# Reading a binder interface on Ferredoxin III

The only tryptophan in this bacterial Ferredoxin III lies on a strand at the binding site, alongside loops carrying proline, isoleucine and cysteines, and helices bearing valines and basic side chains.

Target sequence: MDAENVFTGATRGGTKWIPQFAIELDESTCIGCGRCYKVCPRDVLTIVQRAMDDSADFDDDDDDDFDDDEDDSDNSFMTLSNPMDCIGCEACSRVCPKKCFTHAPEPLAA

Starting design, a helical minibinder of 82 residues: GKYDELADGLVEAVEVILESYDDLDELEAVAEVFIDAFKDKFKENGLADEFKAAADLASEVASKYGEKGKIVIDILEDIANQ

Computed backbone of the complex, before any changes:
């Protein structure tokens, strides 16, 4: 692994930093809140509706699905549809309440 | 509408960046790249002229963050006036 061979940026004052690009989103953990989509300045993310399956994942806990009177978008999840558009700012990861994102620097061609 | 969505996104993202980075040089680098990208997002949605107003809202929020906020405000003004 060429850990020191990664894309780097610089501040206007010349200080180096390493953009941390979104490389993975755990869709099963995502609650579909859309905060990452809202804060992302690029077209990296897409909202997807959950597919219904005939084997439906019904829990044995009959009473755990009580309504808390919140307006949540729990029928959807986010996906990384255009990860190559990511600028490496990590805003999406920092707003995510479930820590669904994995970030890494971009390797330069070896 | 679309302006409200993009402006809210810019403001929230500015807050997150200000709260997440303690190193002023790293903050400056991330904020510059981010704000420039958000200006492009406004332009792509036909809202290029409205970006200045959204940047002003984000600057009001950033003003609460002391030195970090001043850095971000300068970047917002610089990019909004390009």
């Amino acid at each position: 692994m060429d850990a020191e061979n990664v894309f780097t940026g610089a501040t206007r004052g010349g200080t180096k930093w390493i953009p941390q690009f979104a490389i993975e989103l755990d869709e099963s953990t995502c609650i579909g809140c859309g905060r990452c989509y809202k804060v992302c300045p690029r077209d990296v993310l897409t909202i997807v509706q959950r597919a219904m399956d005939d084997s439906a994942d019904f829990d044995d806990d009959d009473d755990d699905d009580f309504d808390d009177d919140e307006d949540d978008s729990d029928n959807s999840f986010m996906t990384l549809s255009n990860p190559m558009d990511c600028i490496g700012c990590e805003a999406c990861s920092r707003v995510c309440p479930k820590k669904c994102f994995t970030h890494a620097p971009e390797p330069l061609a070896a | 509408g679309k302006y409200d969505e993009l402006a809210d996104g810019l403001v929230e993202a500015v807050e997150v960046i200000l709260e997440s980075y303690d190193d002023l040089d790293e903050l400056e680098a991330v904020a510059e790249v981010f704000i420039d990208a958000f200006k492009d997002k406004f332009k792509e949605n036909g809202l290029a002229d409205e970006f200045k107003a959204a940047a002003d809202l984000a600057s009001e929020v950033a003003s609460k963050y002391g030195e970090k906020g001043k850095i971000v405000i300068d970047i917002l003004e610089d990019i909004a006036n390009q």

Every structure here is computed, and every verdict on binding comes from a prediction, not a measurement. Each variant is built on the best design so far and compared with it. Mutations always belong to the binder, and target residues are marked as such.

## Variant 1

What does E32W, in helix 2, do to the starting design?

Result: Predicted binding is essentially unchanged, and the mutation is not kept. Tryptophan packs against target R12 just as glutamate did, so the large ring finds no new partner.

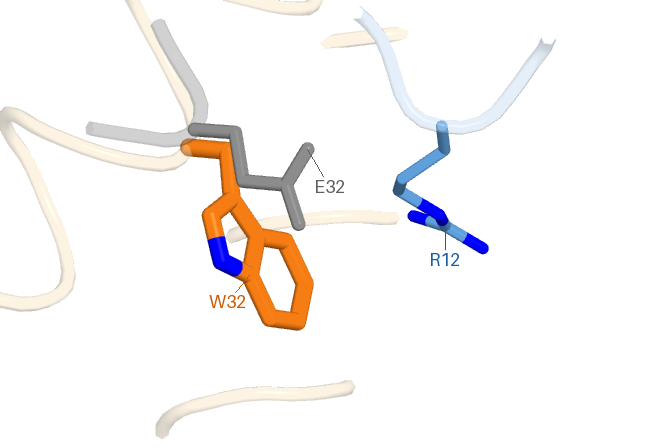
E32W beside target R12, with the old side chain gray, the new one orange and target residues blue. Dashes in these pictures mark polar contacts in a single prediction; the text follows the consensus of the predictions, so the two can differ.

## Variant 2

How does Y21F, in the loop after helix 1, fare?

Result: It is predicted to be tolerated, without displacing the starting design. Removing the hydroxyl ends a hydrogen bond to the backbone of target C89, while the ring stays against target R94. That bond appears dispensable, although contacts also shift elsewhere.

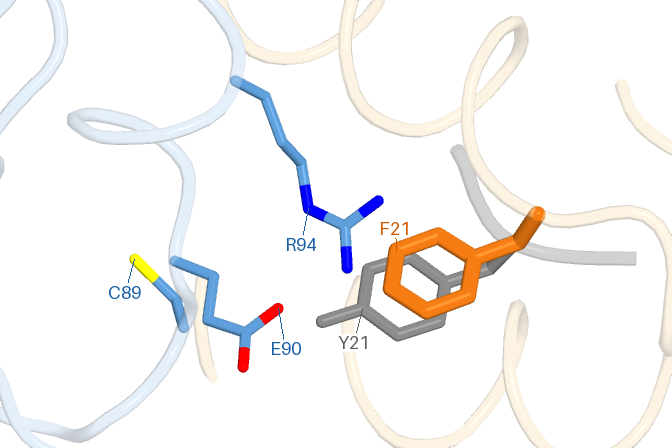
Y21F with target C89, E90 and R94.

## Variant 3

What follows from F34L in helix 2?

Result: The variant scores level with the starting design, which stays. Phenylalanine packed on target P41; leucine does too, and also reaches target C89. Either hydrophobic side chain seems to suit this nonpolar patch.

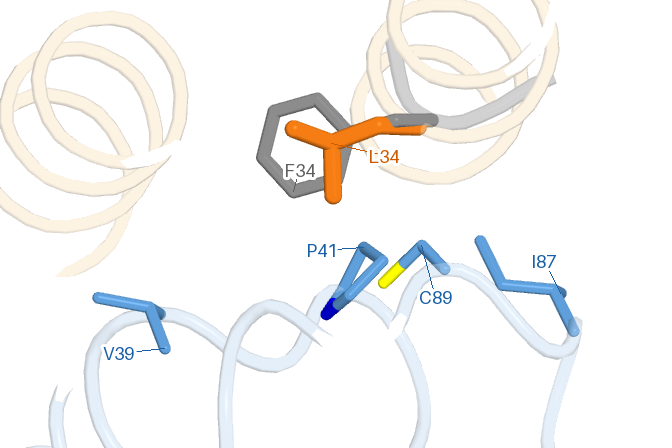
F34L with target V39, P41, I87 and C89.

## Variant 4

What happens with E5S and E12D in helix 1, plus E32D and K41R in helix 2?

Result: Predicted binding is weaker, and the set is dropped. No reliable placement emerges for the binder. Previously, E5 only grazed the target, E12 formed a salt bridge with target R35, E32 lay against target R12, and K41 hydrogen-bonded to the backbone of target C40. Aspartate may keep the charge but lack the reach, though no mutation can be singled out.

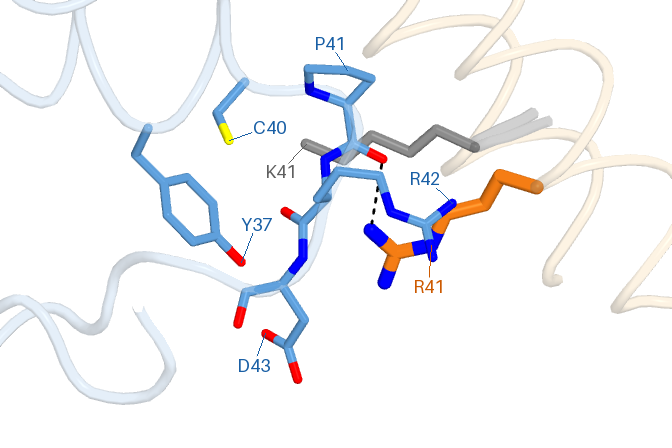
K41R with target Y37, C40, P41, R42 and D43.

## Variant 5

Does E44N, in helix 2, change the prediction?

Result: The modelled interaction holds about steady, so E44 remains. Glutamate sat near the like charge of target D43, whereas asparagine makes no lasting contact. Any repulsion was probably minor.

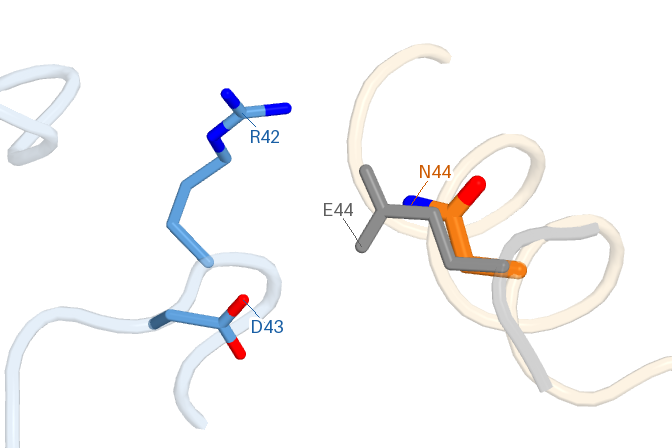
E44N with target R42 and D43.

## Variant 6

How do D25E, A29V and A37D in helix 2 combine with D78E in helix 4?

Result: Together they are predicted to be damaging and are discarded, with the binding pose uncertain. D25 had hydrogen-bonded to target T15, A29 had touched target T11 and W17, and D78 had paired with target R12. A37 rested on target P41 and I87, where burying a carboxylate could be costly, but its share of the loss is unknown.

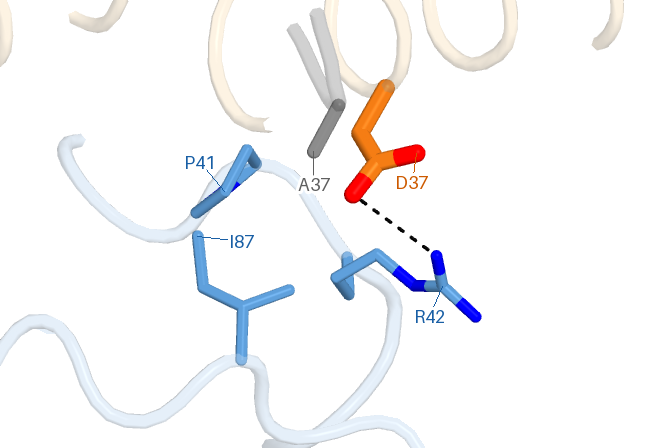
A37D with target P41, R42 and I87.

## Variant 7

What is the effect of D8Q in helix 1?

Result: Predicted binding barely moves, and D8 is retained. Aspartate only brushed target K38, while the longer glutamine packs against it. Binder Y21 meanwhile loses its hydrogen bond to target C89, so the changes may cancel.

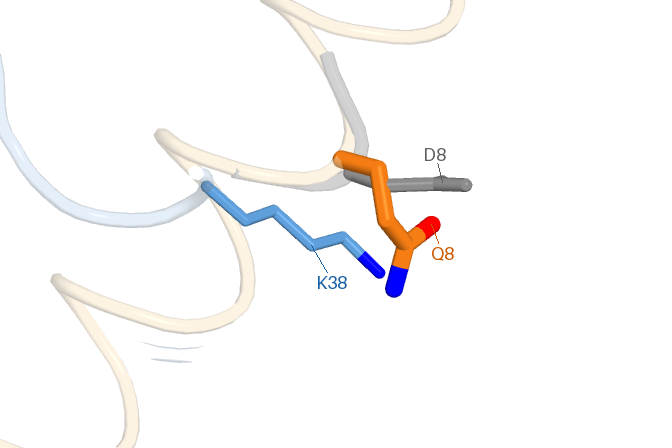
D8Q beside target K38.

## Variant 8

Where do E12R in helix 1, D25S and A37R in helix 2, and I75M in helix 4 leave the design?

Result: It scores far below the starting design and is rejected. With no dependable pose, only the old contacts offer clues. Arginine replaces the acid that paired with target R35, inviting repulsion, and a second arginine may crowd target P41 and I87. Serine could fall short of target T15, while I75 hardly met target R12.

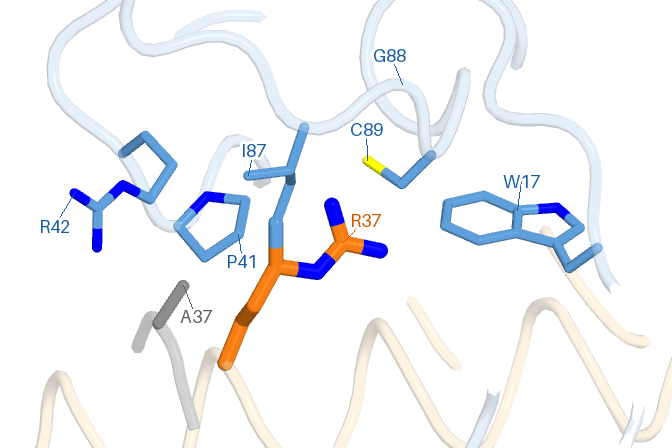
A37R with target W17, P41, R42, I87, G88 and C89.

## Variant 9

What comes of the loop mutation Y21F together with D25N, A29G and F38W in helix 2?

Result: The modelled interaction gets stronger, making this the best design so far, and all four mutations carry forward. W38 covers target V39 and P41, though it loses phenylalanine's contact with target C40. N25 still packs on target T15 without the hydrogen bond. F21 just grazes target C89, and G29 draws back from target T11 and W17.

Elsewhere, binder D8 packs on target K38 and binder E12 gains a salt bridge to it. The larger ring and smaller residue 29 may let the helices settle more favorably, but the credit belongs to the set.

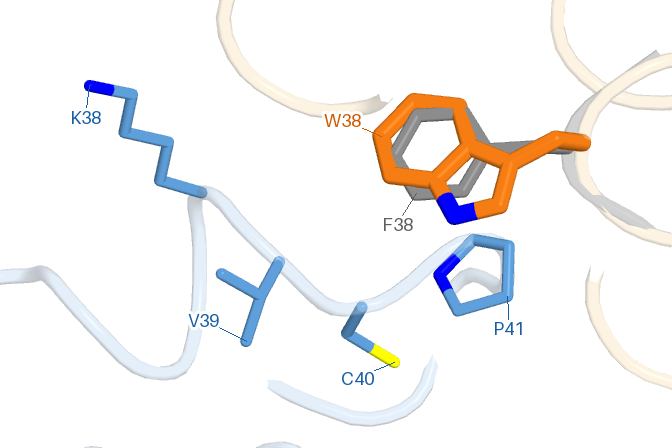
F38W with target K38, V39, C40 and P41.

## Variant 10

How does the design respond to E12K and V16N in helix 1, with D40I and E44Y in helix 2?

Result: Predicted binding is much weaker, the pose is unresolved, and nothing is kept. E12 had bridged target R35 and K38, which would likely repel lysine. V16 had nestled against target A91, R94 and V95, a largely nonpolar seat ill suited to an amide. D40 and E44 had no stable contacts, making them less likely causes.

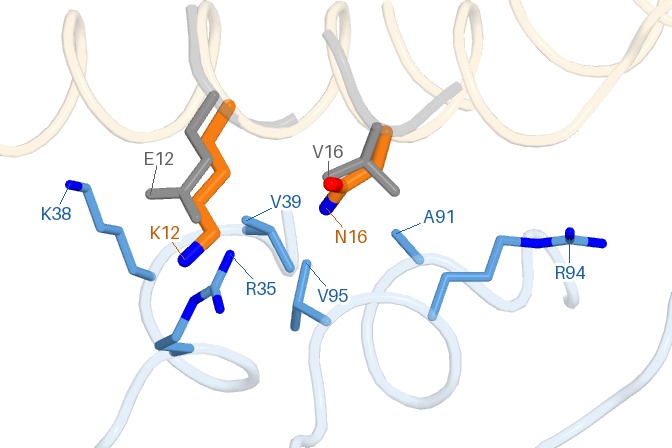
V16N and E12K laid onto the earlier design's pose, with target R35, K38, V39, A91, R94 and V95.

## Variant 11

What does the charge reversal E26K do in helix 2?

Result: It is predicted to be tolerated, with no clear gain, and is not adopted. Glutamate had no steady partner, while lysine forms a salt bridge with target E90. Binder E32, however, loses its packing on target T11 and its hydrogen bond to the backbone of target R12, perhaps offsetting the new pair.

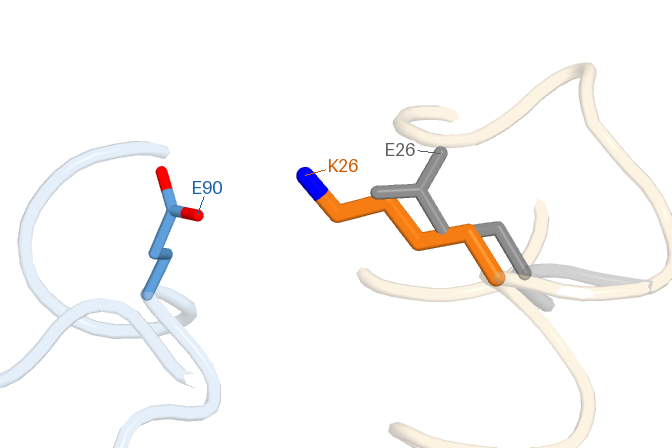
E26K beside target E90.

## Variant 12

How do E5Y and A13L in helix 1 fare alongside E28M and V30S in helix 2?

Result: The modelled interaction gets weaker, so all four are dropped. Y5 gains packing on target K38, and residue 28 still only skims target T11. But L13 loses alanine's contact with target V39, and S30 scarcely reaches target W17, where valine packed on both it and target C89. Lost hydrophobic contact is a plausible cause.

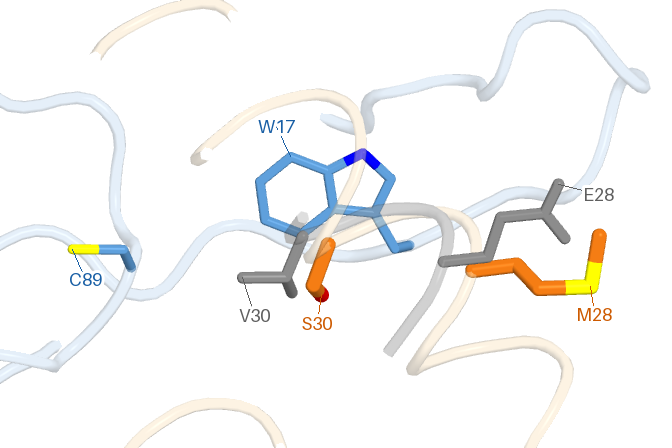
V30S and E28M with target W17 and C89.

## Variant 13

What about S20N in helix 1, with G29P, E32R and V33I in helix 2?

Result: This variant scores below the best design so far and is set aside. N20 stays against target R94 but loses serine's hydrogen bonding. R32 largely withdraws from target T11 and R12, possibly through charge repulsion. I33 keeps target W17 but loses target I87. P29 adds packing on target T11, T15 and W17, although proline can strain a helix.

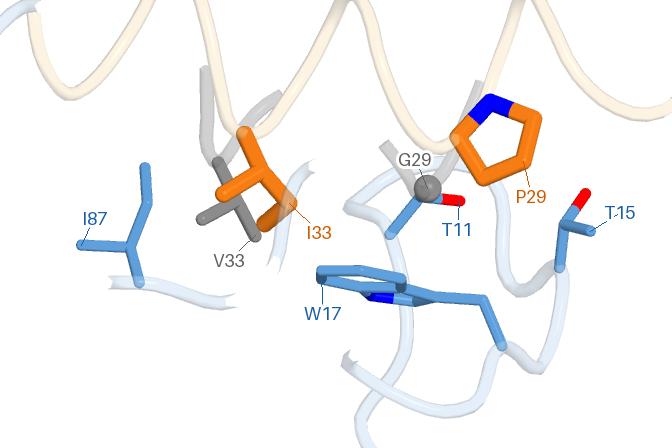
V33I and G29P with target T11, T15, W17 and I87.

## Variant 14

What does F34L do in helix 2 of the design from variant 9?

Result: Here it is predicted to be advantageous, and it joins the best design so far. Leucine keeps phenylalanine's contacts with target P41 and C89 but gives up target A91. Binder F21 now packs on target E90, and binder E28 on target T11. The same mutation was neutral in variant 3, suggesting that its value depends on its neighbors, perhaps the bulkier W38 one turn away.

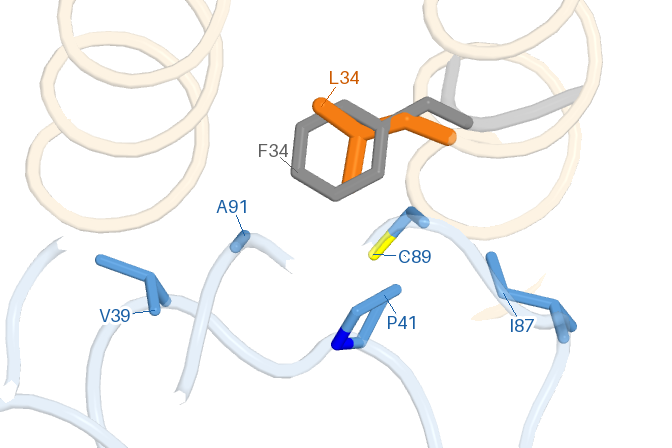
F34L with target V39, P41, I87, C89 and A91.

## Variant 15

What is the outcome of L18A in helix 1?

Result: Predicted binding is stronger, and A18 carries forward. Neither side chain has a steady target contact. Binder V16 regains target A91 while binder F21 leaves target E90, but these shifts do not clearly explain the gain.

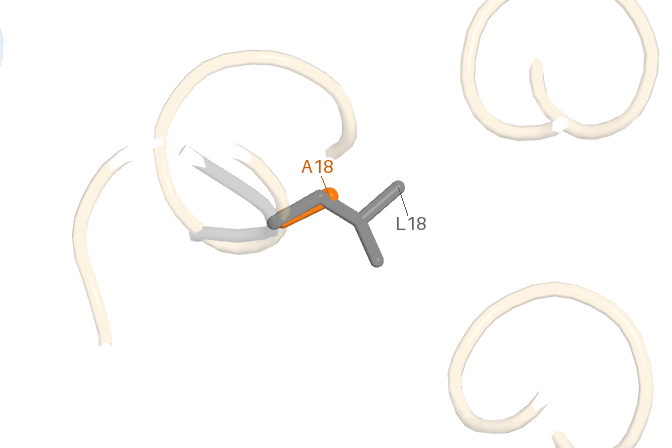
L18A, with no target residue near enough to be drawn.

## Variant 16

How does D8L in helix 1 compare?

Result: It is predicted to be damaging, so D8 stays. By now aspartate packs on target K38 and forms a salt bridge with it. Leucine makes no lasting contact, and binder E12 loses its hold on that lysine too. Since glutamine was tolerated on the starting design, polarity may matter more than charge itself.

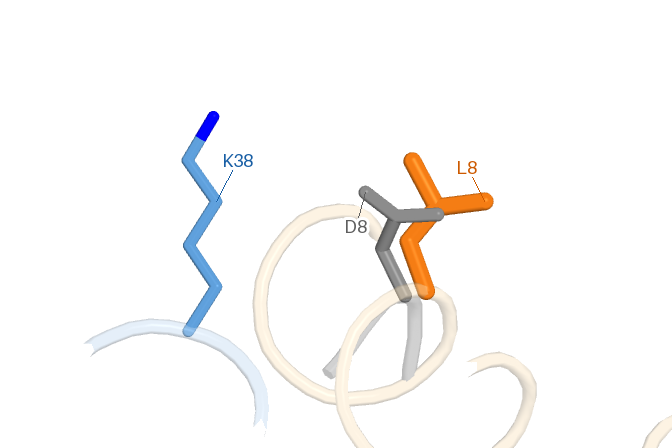
D8L beside target K38.

## Variant 17

What do G9A and E12D in helix 1 do together with G29K and E32R in helix 2?

Result: The modelled interaction gets far weaker, and the set is rejected. The binder shifts position. A9, like glycine, only brushes target K38, and D12 loses the salt bridges to target R35 and K38. K29 and R32 have no steady contacts, abandoning target T11, R12 and W17. A shortened acid and added positive charge on a basic surface could both contribute.

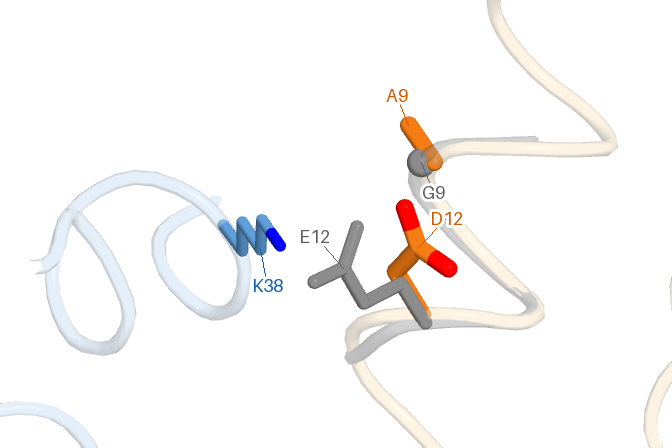
E12D and G9A with target K38, the old binder laid onto the new pose.

## Variant 18

What does A13V do in helix 1?

Result: Predicted binding is weaker, and A13 is retained. Both side chains pack on target V39, and binder K41 even gains a hydrogen bond to the backbone of target C40, so the contacts do not explain the loss. Valine may be too bulky here, consistent with leucine in variant 12, or less suited to a helix.

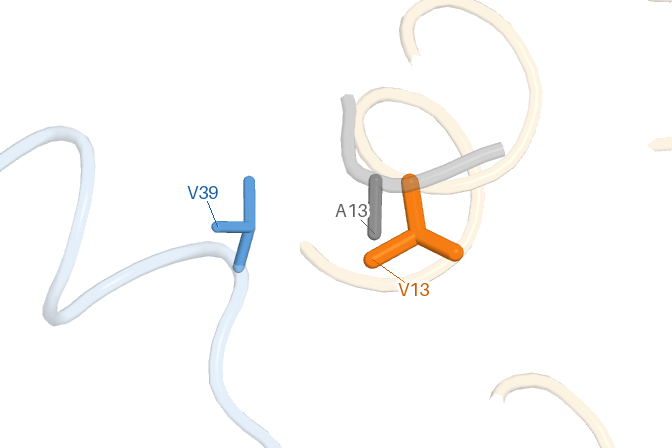
A13V beside target V39.

## The final design

The overall best is variant 15, carrying L18A, Y21F, D25N, A29G, F34L and F38W. It scores far above the starting design, with a confidently predicted interface.

Final sequence: GKYDELADGLVEAVEVIAESFDDLNELEGVAEVLIDAWKDKFKENGLADEFKAAADLASEVASKYGEKGKIVIDILEDIANQ

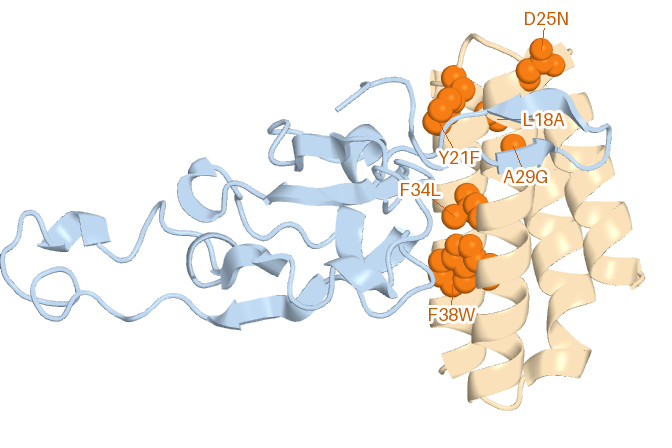
The final complex, with the target pale blue, the binder pale orange and side chains that differ from the start as orange spheres.

## What this target wants

The predictions favor a hydrophobic center. On helix 2, V30 and V33 meet target W17, L34 and A37 rest on target P41, and W38 covers target V39 and P41 while hydrogen-bonding to the backbone of target V39. Helix 1 adds a small A13 against target V39 and a nonpolar V16 against target A91, R94 and V95.

Around that center, they favor acidic and polar partners for the target's basic residues: D8 for target K38, the longer E12 for target R35 and K38, E32 and D78 near target R12, and S20 for target R94. Position 32 also tolerated tryptophan in the starting design.

Single mutations argue against leucine at binder position 8 and valine at 13. Combined mutations, whose effects are harder to assign, argue against positive charge at 12 or 32, aspartate at 12, charge at 37, polar residues at 16 or 30, and anything larger than alanine at 29.